The target is a DUF4286 family protein from Gammaproteobacteria.

Target sequence: MVVMSNPVEGREAEYNDWYQNVHLAEVVALPGFRSAQRFRLARSLTERETWPYAAIYEIETEDIDAVLQQLRDAAGSGGLTMSESLATSRAYATIYEEHGSAVTK

Starting minibinder sequence: MSIPPGVNVQAIMLLMFIMNAKKQIKKTEPSPENYKRFDKRIQEIEDTVKYLKENGLISKKDEKELDEKLKDLRKELSKFKKKFKN

The two are predicted to dock like this:
Amino acid sequence: MVVMSNPVEGREAEYNDWYQNVHLAEVVALPGFRSAQRFRLARSLTERETWPYAAIYEIETEDIDAVLQQLRDAAGSGGLTMSESLATSRAYATIYEEHGSAVTK
Amino acid sequence: MSIPPGVNVQAIMLLMFIMNAKKQIKKTEPSPENYKRFDKRIQEIEDTVKYLKENGLISKKDEKELDEKLKDLRKELSKFKKKFKN
Repeated sequence: MVVMSNPVEGREAEYNDWYQNVHLAEVVALPGFRSAQRFRLARSLTERETWPYAAIYEIETEDIDAVLQQLRDAAGSGGLTMSESLATSRAYATIYEEHGSAVTK
Repeated sequence: MSIPPGVNVQAIMLLMFIMNAKKQIKKTEPSPENYKRFDKRIQEIEDTVKYLKENGLISKKDEKELDEKLKDLRKELSKFKKKFKN
């Protein structure tokens, strides 16, 4: 699962602290999630829309719809500790599945 | 250039924003400043939902759920406004 998001203007430090120290752990604790890592934009290789931060979650499951339902239930119950420092505009999230073996050197 | 798909995950993200705003309204000191802040945040969520609806990027099931939750959220903000009267 790939999530692109923005801090609220003037609240970047709060956003980064909450995301790293609270949010990742709460999502990864849900069934089917294995790990998560945050990334900061280093360079844009195109002139298309960019996000200053990304989070990549590893999911392992035989039933992705069950994983998404667990995430939806946590979201809908207020079971995730959220921060007002997370901007609601321009947020983007997608799930990809593997389409071939990893290639290494 | 096509708009990236993400319909099912986008709805979950919007649900997270709605439920967070509801929680923040309930635990925040009522004031005109806090009302304006929450109103702006809800408007941004509503604008994003509208964009997804208009571009066919959201299922009818998710649309109904988000609309119901936004209506409830607006009701909570209305109650919040009454507590400081201005």

Every structure and binding outcome here is a computed prediction, and none has been measured.

In round 1, what do Met1→Ile and Arg37→Glu do to the minibinder's binding?

Result: They impair predicted binding, so the starting design remains the incumbent. The binder's Met1, in a loop, only grazes the target's Arg48, but Arg37 on helix 2 forms a salt bridge with the target's Glu84. The variant has no reliable pose. Replacing an attraction with two facing negative charges is a plausible cause.

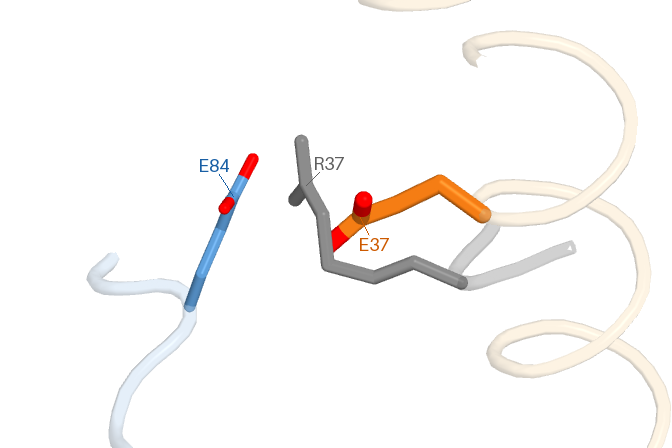
Arg37→Glu beside Glu84, with the old side chain in gray, the new one in orange and target residues in blue. In every panel, a dashed line is a polar contact in that particular model; the text follows the consensus of the predictions, so the two can differ.

Does round 2's variant, with Gln10→Asp and Ile45→Leu, bind more tightly than the incumbent?

Result: No, predicted binding is weaker. On helix 1, Gln10 hydrogen bonds to the backbone of the target's Ala91, whereas Asp10 makes no lasting contact, perhaps because it is shorter and has no amide to donate from. On helix 2, Leu45 rests against the target's Thr88 as isoleucine does, so position 10 is the likelier problem.

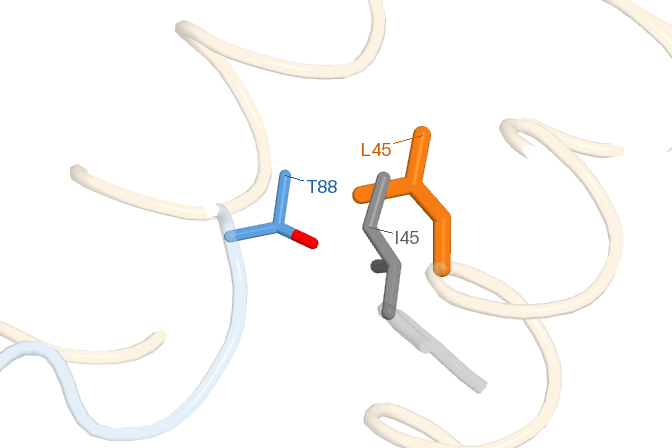
Ile45→Leu beside the target's Thr88.

Do round 3's swaps, Lys23→Phe and Glu44→Lys, reduce affinity for the target?

Result: Yes, predicted affinity falls. Position 23 on helix 1 stays marginal, brushing the target's Ser77 instead of Gly78. On helix 2, Glu44 hydrogen bonds to the target's Thr88, which Lys44 hardly reaches. The binder's Arg41 also lets go of the target's Leu86 and Thr88, though it gains a salt bridge to Glu84. That looser hold around Thr88 may contribute.

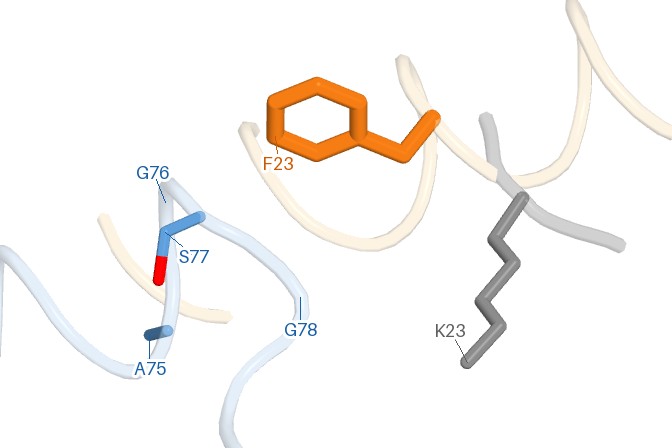
Lys23→Phe near the target's Ala75, Gly76, Ser77 and Gly78.

Is round 4's variant, with Pro5→Thr and Val9→Ile, worth pursuing?

Result: Not for binding, which is predicted to stay about the same, so the incumbent stands. Loop position 5 has no stable contact with either side chain. On helix 1, Ile9 sits against the target's Ala93 and Ile95 just as valine does. This greasy patch seems to accept an extra carbon without rewarding it.

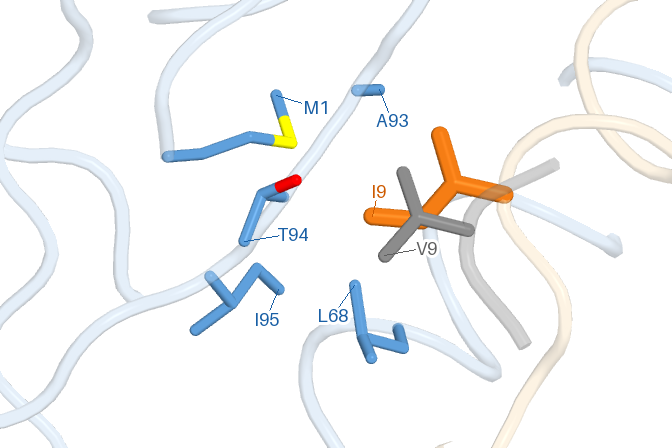
Val9→Ile among the target's Met1, Leu68, Ala93, Thr94 and Ile95.

If round 5's Glu44→Thr and Asp62→Asn were the only differences from the incumbent, would binding remain the same?

Result: No, it is predicted to decrease. Glu44 supplies the hydrogen bond to the target's Thr88, and Asp62 on helix 3 forms a salt bridge with the target's Arg72. Asparagine keeps aspartate's shape but drops the charge that attracts arginine. The variant cannot be placed with confidence, and this round alone cannot apportion the blame.

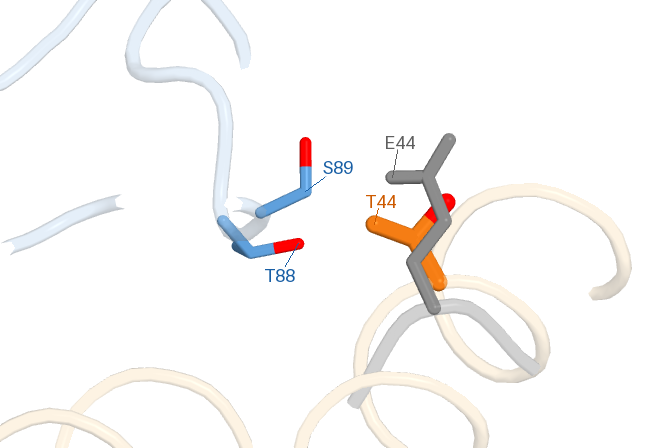
Glu44→Thr beside the target's Thr88 and Ser89.

In round 6, do Arg37→Lys and Glu44→Val reduce binding to the target?

Result: Yes, the model predicts a reduction and finds no dependable pose. Lys37 keeps the positive charge that pairs with the target's Glu84, but lacks arginine's reach and broad hydrogen-bonding head. Valine's side chain cannot hydrogen bond to the target's Thr88 at all. Either change, or both, could loosen helix 2.

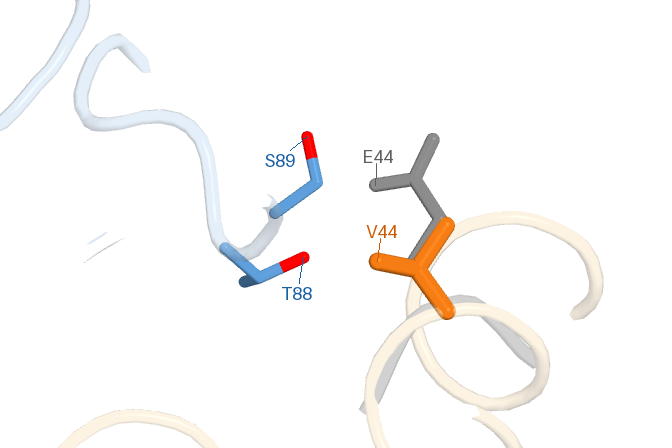
Glu44→Val near the target's Thr88 and Ser89, with the variant overlaid on the earlier design's pose.

What do round 7's swaps, Val9→Asn and Met16→Phe, do to binding?

Result: They weaken it in the prediction. On helix 1, Phe16 keeps methionine's contacts with the target's Ala75, Leu80 and Met82. Asn9, however, leaves the target's Ala93 and Ile95 and only skims Leu68. A polar amide is probably a poor match for that nonpolar patch, although the stiffer ring at position 16 may cost something too.

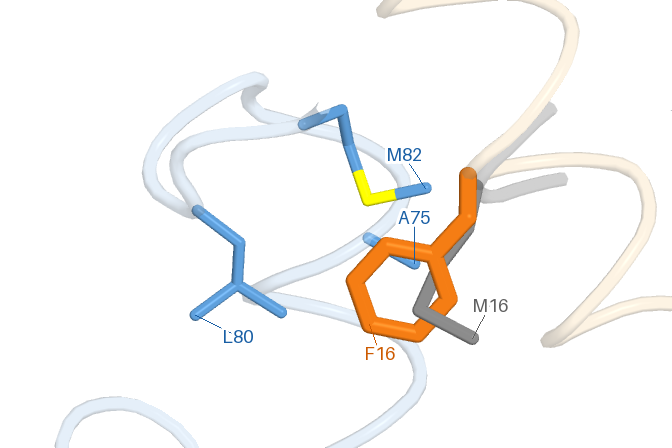
Met16→Phe against the target's Ala75, Leu80 and Met82.

With Val7→Asn and Leu52→Trp, does round 8's variant bind more tightly than the incumbent?

Result: Yes, it is predicted to bind more tightly, and it becomes the incumbent. Position 7 on helix 1 has no lasting contact before or after. On helix 2, Leu52 has none either, but the larger Trp52 reaches the target's Tyr92. The binder's Gln10 also picks up a hydrogen bond to the backbone of the target's Ala93. The added aromatic surface is an appealing explanation, though neither swap is tested alone.

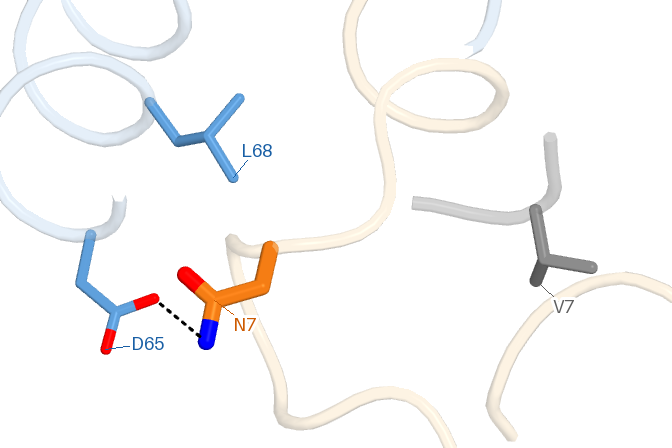
Val7→Asn near the target's Asp65 and Leu68, with the old binder overlaid on the variant's pose.

In round 9, do Phe17→Trp and Lys23→Arg reduce affinity?

Result: Yes, computed affinity drops. Phe17 on helix 1 nestles among the target's Met82, Leu86, Thr88 and Ala91. Trp17 keeps all but Met82, and the binder's Trp52 slips off the target's Tyr92. Arg23 preserves lysine's hydrogen bond to the target's Gly78 backbone and adds packing there. The bulkier ring at position 17 may simply fit less well.

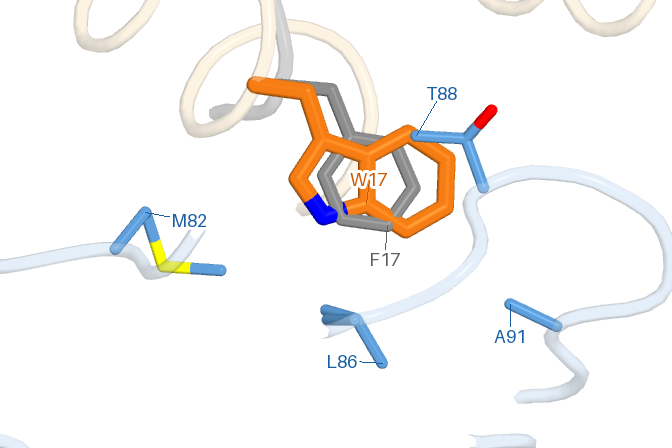
Phe17→Trp among the target's Met82, Leu86, Thr88 and Ala91.

Is round 10's pairing of Phe17→Gln and Thr48→Tyr worth pursuing?

Result: No, it is predicted to bind far worse. Of phenylalanine's partners on the target, Gln17 retains only Thr88. On helix 2, Tyr48 presses on the target's Ser89, which threonine only brushes, but the binder's Met13 and Trp52 both lose the target's Tyr92. Putting a polar side chain into a largely hydrophobic site probably accounts for much of the damage.

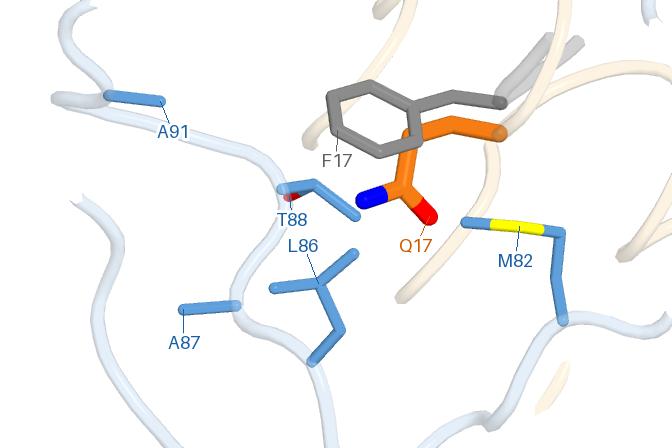
Phe17→Gln among the target's Met82, Leu86, Ala87, Thr88 and Ala91.

If round 11's Arg41→Tyr and Val49→Ala, both on helix 2, were the only changes, would binding remain the same?

Result: No, it is predicted to increase, and both swaps join the incumbent. Tyr41 still leans on the target's Glu84 but gives up arginine's hydrogen bonds to the Ser83 and Leu86 backbone. Position 49 has no stable target contact either way. Meanwhile, the binder's Thr48 settles against the target's Thr88 and Ser89, hydrogen bonding to the latter's backbone. Helix 2 may be seating better, enough to outweigh losses that include Trp52's contact with the target's Tyr92.

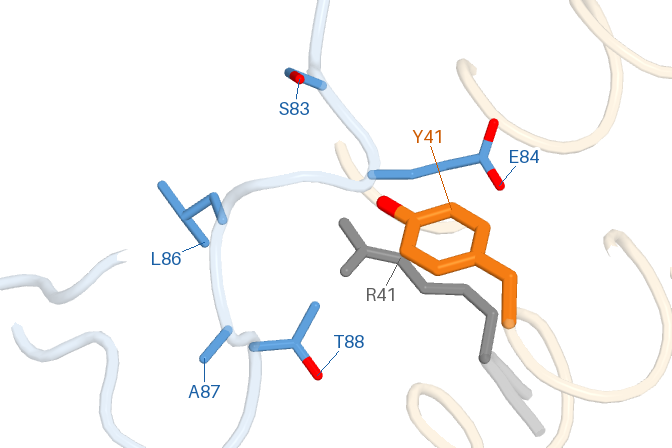
Arg41→Tyr beside the target's Ser83, Glu84, Leu86, Ala87 and Thr88.

Do round 12's Val9→Pro and Met13→Phe reduce binding to the target?

Result: Yes, predicted binding falls sharply. Pro9 loses the target's Ile95 and scarcely meets Ala93. One turn along helix 1, Met13 spans the target's Ala91, Tyr92 and Ala93, while Phe13 holds only Ala91. Proline can distort a helix, and a rigid ring cannot follow a surface as methionine does, so both may pull the binder off this strand.

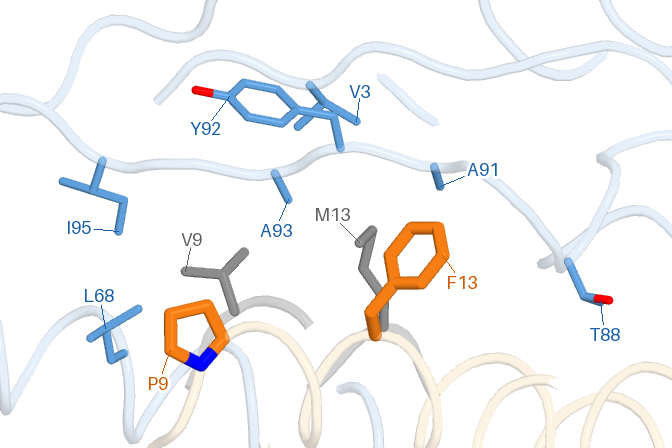
Met13→Phe and Val9→Pro near the target's Val3, Leu68, Thr88, Ala91, Tyr92, Ala93 and Ile95.

In round 13, what do Glu33→Lys and Glu44→Thr do to binding?

Result: They leave predicted binding essentially unchanged and are not kept. Position 33 on helix 2 makes no regular target contact with either charge. Glu44 packs against the target's Thr88 and hydrogen bonds to its side chain and backbone, while Thr44 just grazes it. Those bonds appear dispensable here, perhaps because the binder's Thr48 now holds the same residue. This casts suspicion on Asp62→Asn in round 5, although the background has changed.

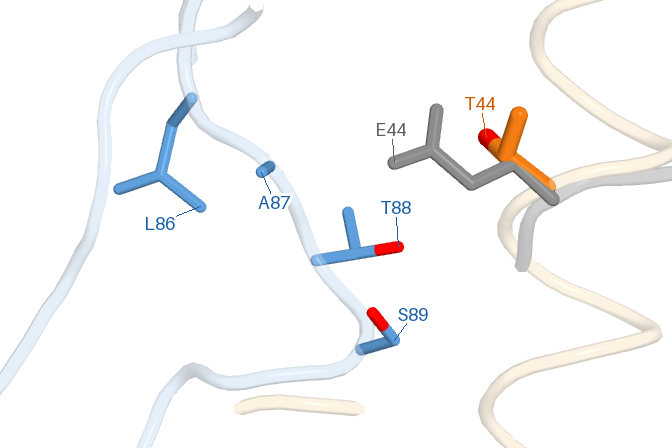
Glu44→Thr near the target's Leu86, Ala87, Thr88 and Ser89.

Does round 14's variant, with Ala11→Val and Ile45→Ala, bind more tightly than the incumbent?

Result: No, modelled binding is much weaker. Position 11 on helix 1 only skims the target's Arg72 in both designs, and Ala45 loses isoleucine's faint touch on the target's Thr88. Such small changes do not explain the drop. The binder's Met13, Leu15 and Phe17 each lose a target contact, hinting that the swaps disturb how its helices sit together.

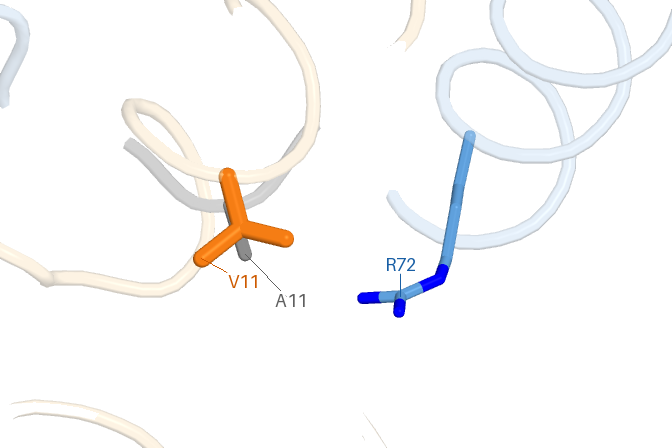
Ala11→Val beside the target's Arg72.

In round 15, do Leu15→Asn and Ile45→Thr reduce affinity?

Result: Yes, predicted affinity is far lower. Leu15 on helix 1 covers the target's Ala75 and Gly76, whereas Asn15 only brushes Arg72 and Ala75. Thr45 gains hydrogen bonds to the target's Thr88, but the binder's Phe17 and Asn20 both lose interactions with the target's Met82. The new polar contacts seem unable to pay for removing two hydrophobic side chains.

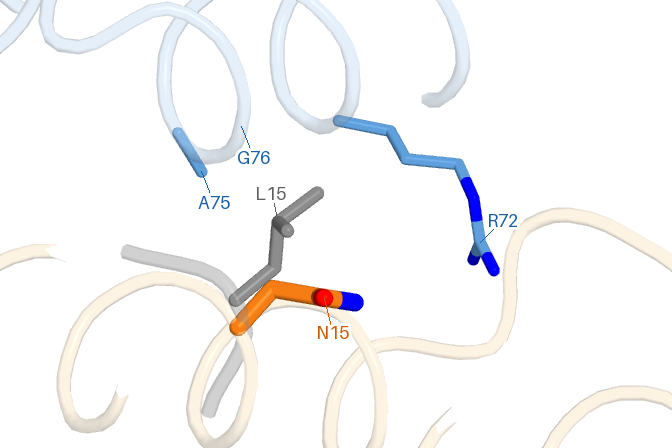
Leu15→Asn near the target's Arg72, Ala75 and Gly76.

Is round 16's variant, with Gln10→Lys and Leu15→Phe, worth pursuing?

Result: No, it is expected to bind far worse, and no trustworthy pose emerges. In the incumbent, Gln10 lies against the target's Tyr92 and hydrogen bonds to the Ala93 backbone, while Leu15 fits over the target's Ala75 and Gly76. Lysine may not reproduce the amide's bonding, and phenylalanine may be too bulky for such a close approach.

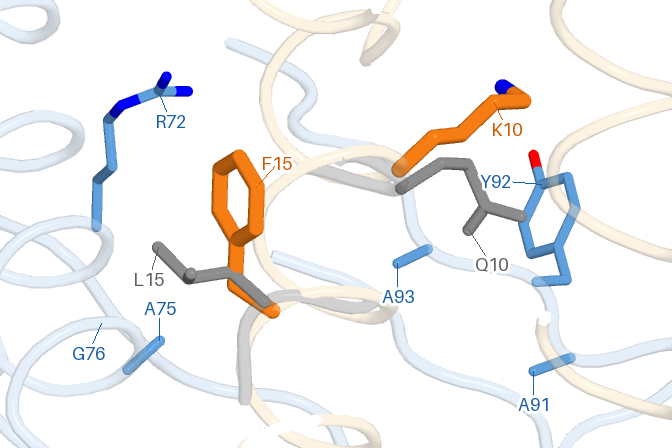
Leu15→Phe and Gln10→Lys near the target's Arg72, Ala75, Gly76, Ala91, Tyr92 and Ala93.

If round 17's Asn20→Ser and Gln24→Lys, both on helix 1, were the only differences, would binding remain the same?

Result: No, the prediction is that it increases, and this variant becomes the incumbent. Ser20 preserves asparagine's packing and backbone hydrogen bond with the target's Met82. Gln24 has no lasting contact, but Lys24 bonds to that same backbone and forms a salt bridge with the target's Glu84. The binder's Met16 also gains the target's Leu71. Lysine's reach and charge plausibly help, and the smaller serine may make room.

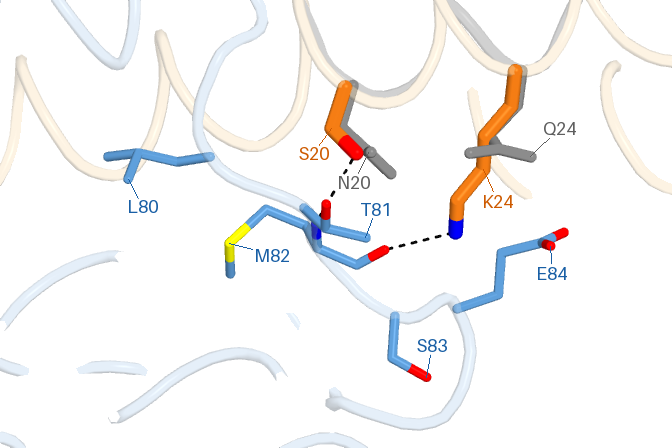
Asn20→Ser and Gln24→Lys beside the target's Leu80, Thr81, Met82, Ser83 and Glu84.

That variant is the best design overall, carrying Val7→Asn, Asn20→Ser, Gln24→Lys, Arg41→Tyr, Val49→Ala and Leu52→Trp. Its interface is confidently modelled, and it is predicted to bind far better than the starting design.

Final minibinder sequence: MSIPPGNNVQAIMLLMFIMSAKKKIKKTEPSPENYKRFDKYIQEIEDTAKYWKENGLISKKDEKELDEKLKDLRKELSKFKKKFKN

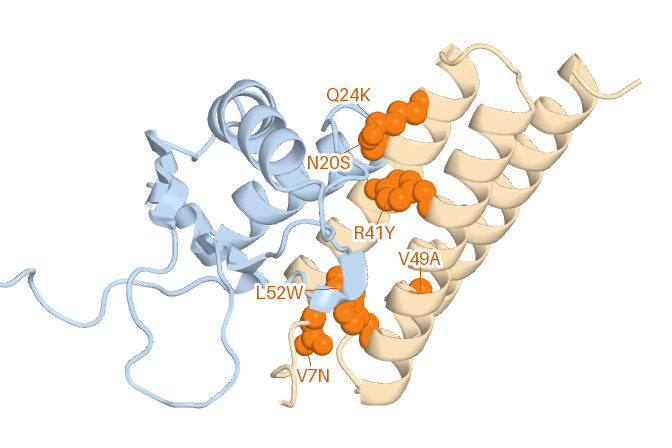
The whole final complex, with the target in pale blue, the binder in pale orange and side chains that differ from the start as orange spheres.

So what does this target want? The predictions favor a closely fitted hydrophobic face on helix 1. That means valine or isoleucine at position 9 for the target's Ala93 and Ile95, Ile12 for its Leu68 and Leu71, Met13 along its Ala91 to Ala93, Leu15 and Met19 over its Ala75 and Gly76, and Met16 and Phe17 around its Met82.

Around that face, they favor hydrogen bonds to the target's backbone from Gln10, Ser20, Lys23, Lys24 and Thr48, along with complementary charges: Lys24 and Arg37 for the target's Glu84, and Asp62 and Glu65 for its Arg72. Aromatic side chains suit helix 2, where Tyr41 meets the target's Glu84 and Trp52 ends up against its Ala91.

Since the swaps come in pairs, individual lessons remain inferences. Still, the predictions argue against polar residues at binder positions 9, 15 and 17, proline at 9, larger rings in the fitted face of helix 1, replacing Gln10 with a charged residue or shrinking Ile45, and removing or reversing the charges that face the target's Glu84 and Arg72.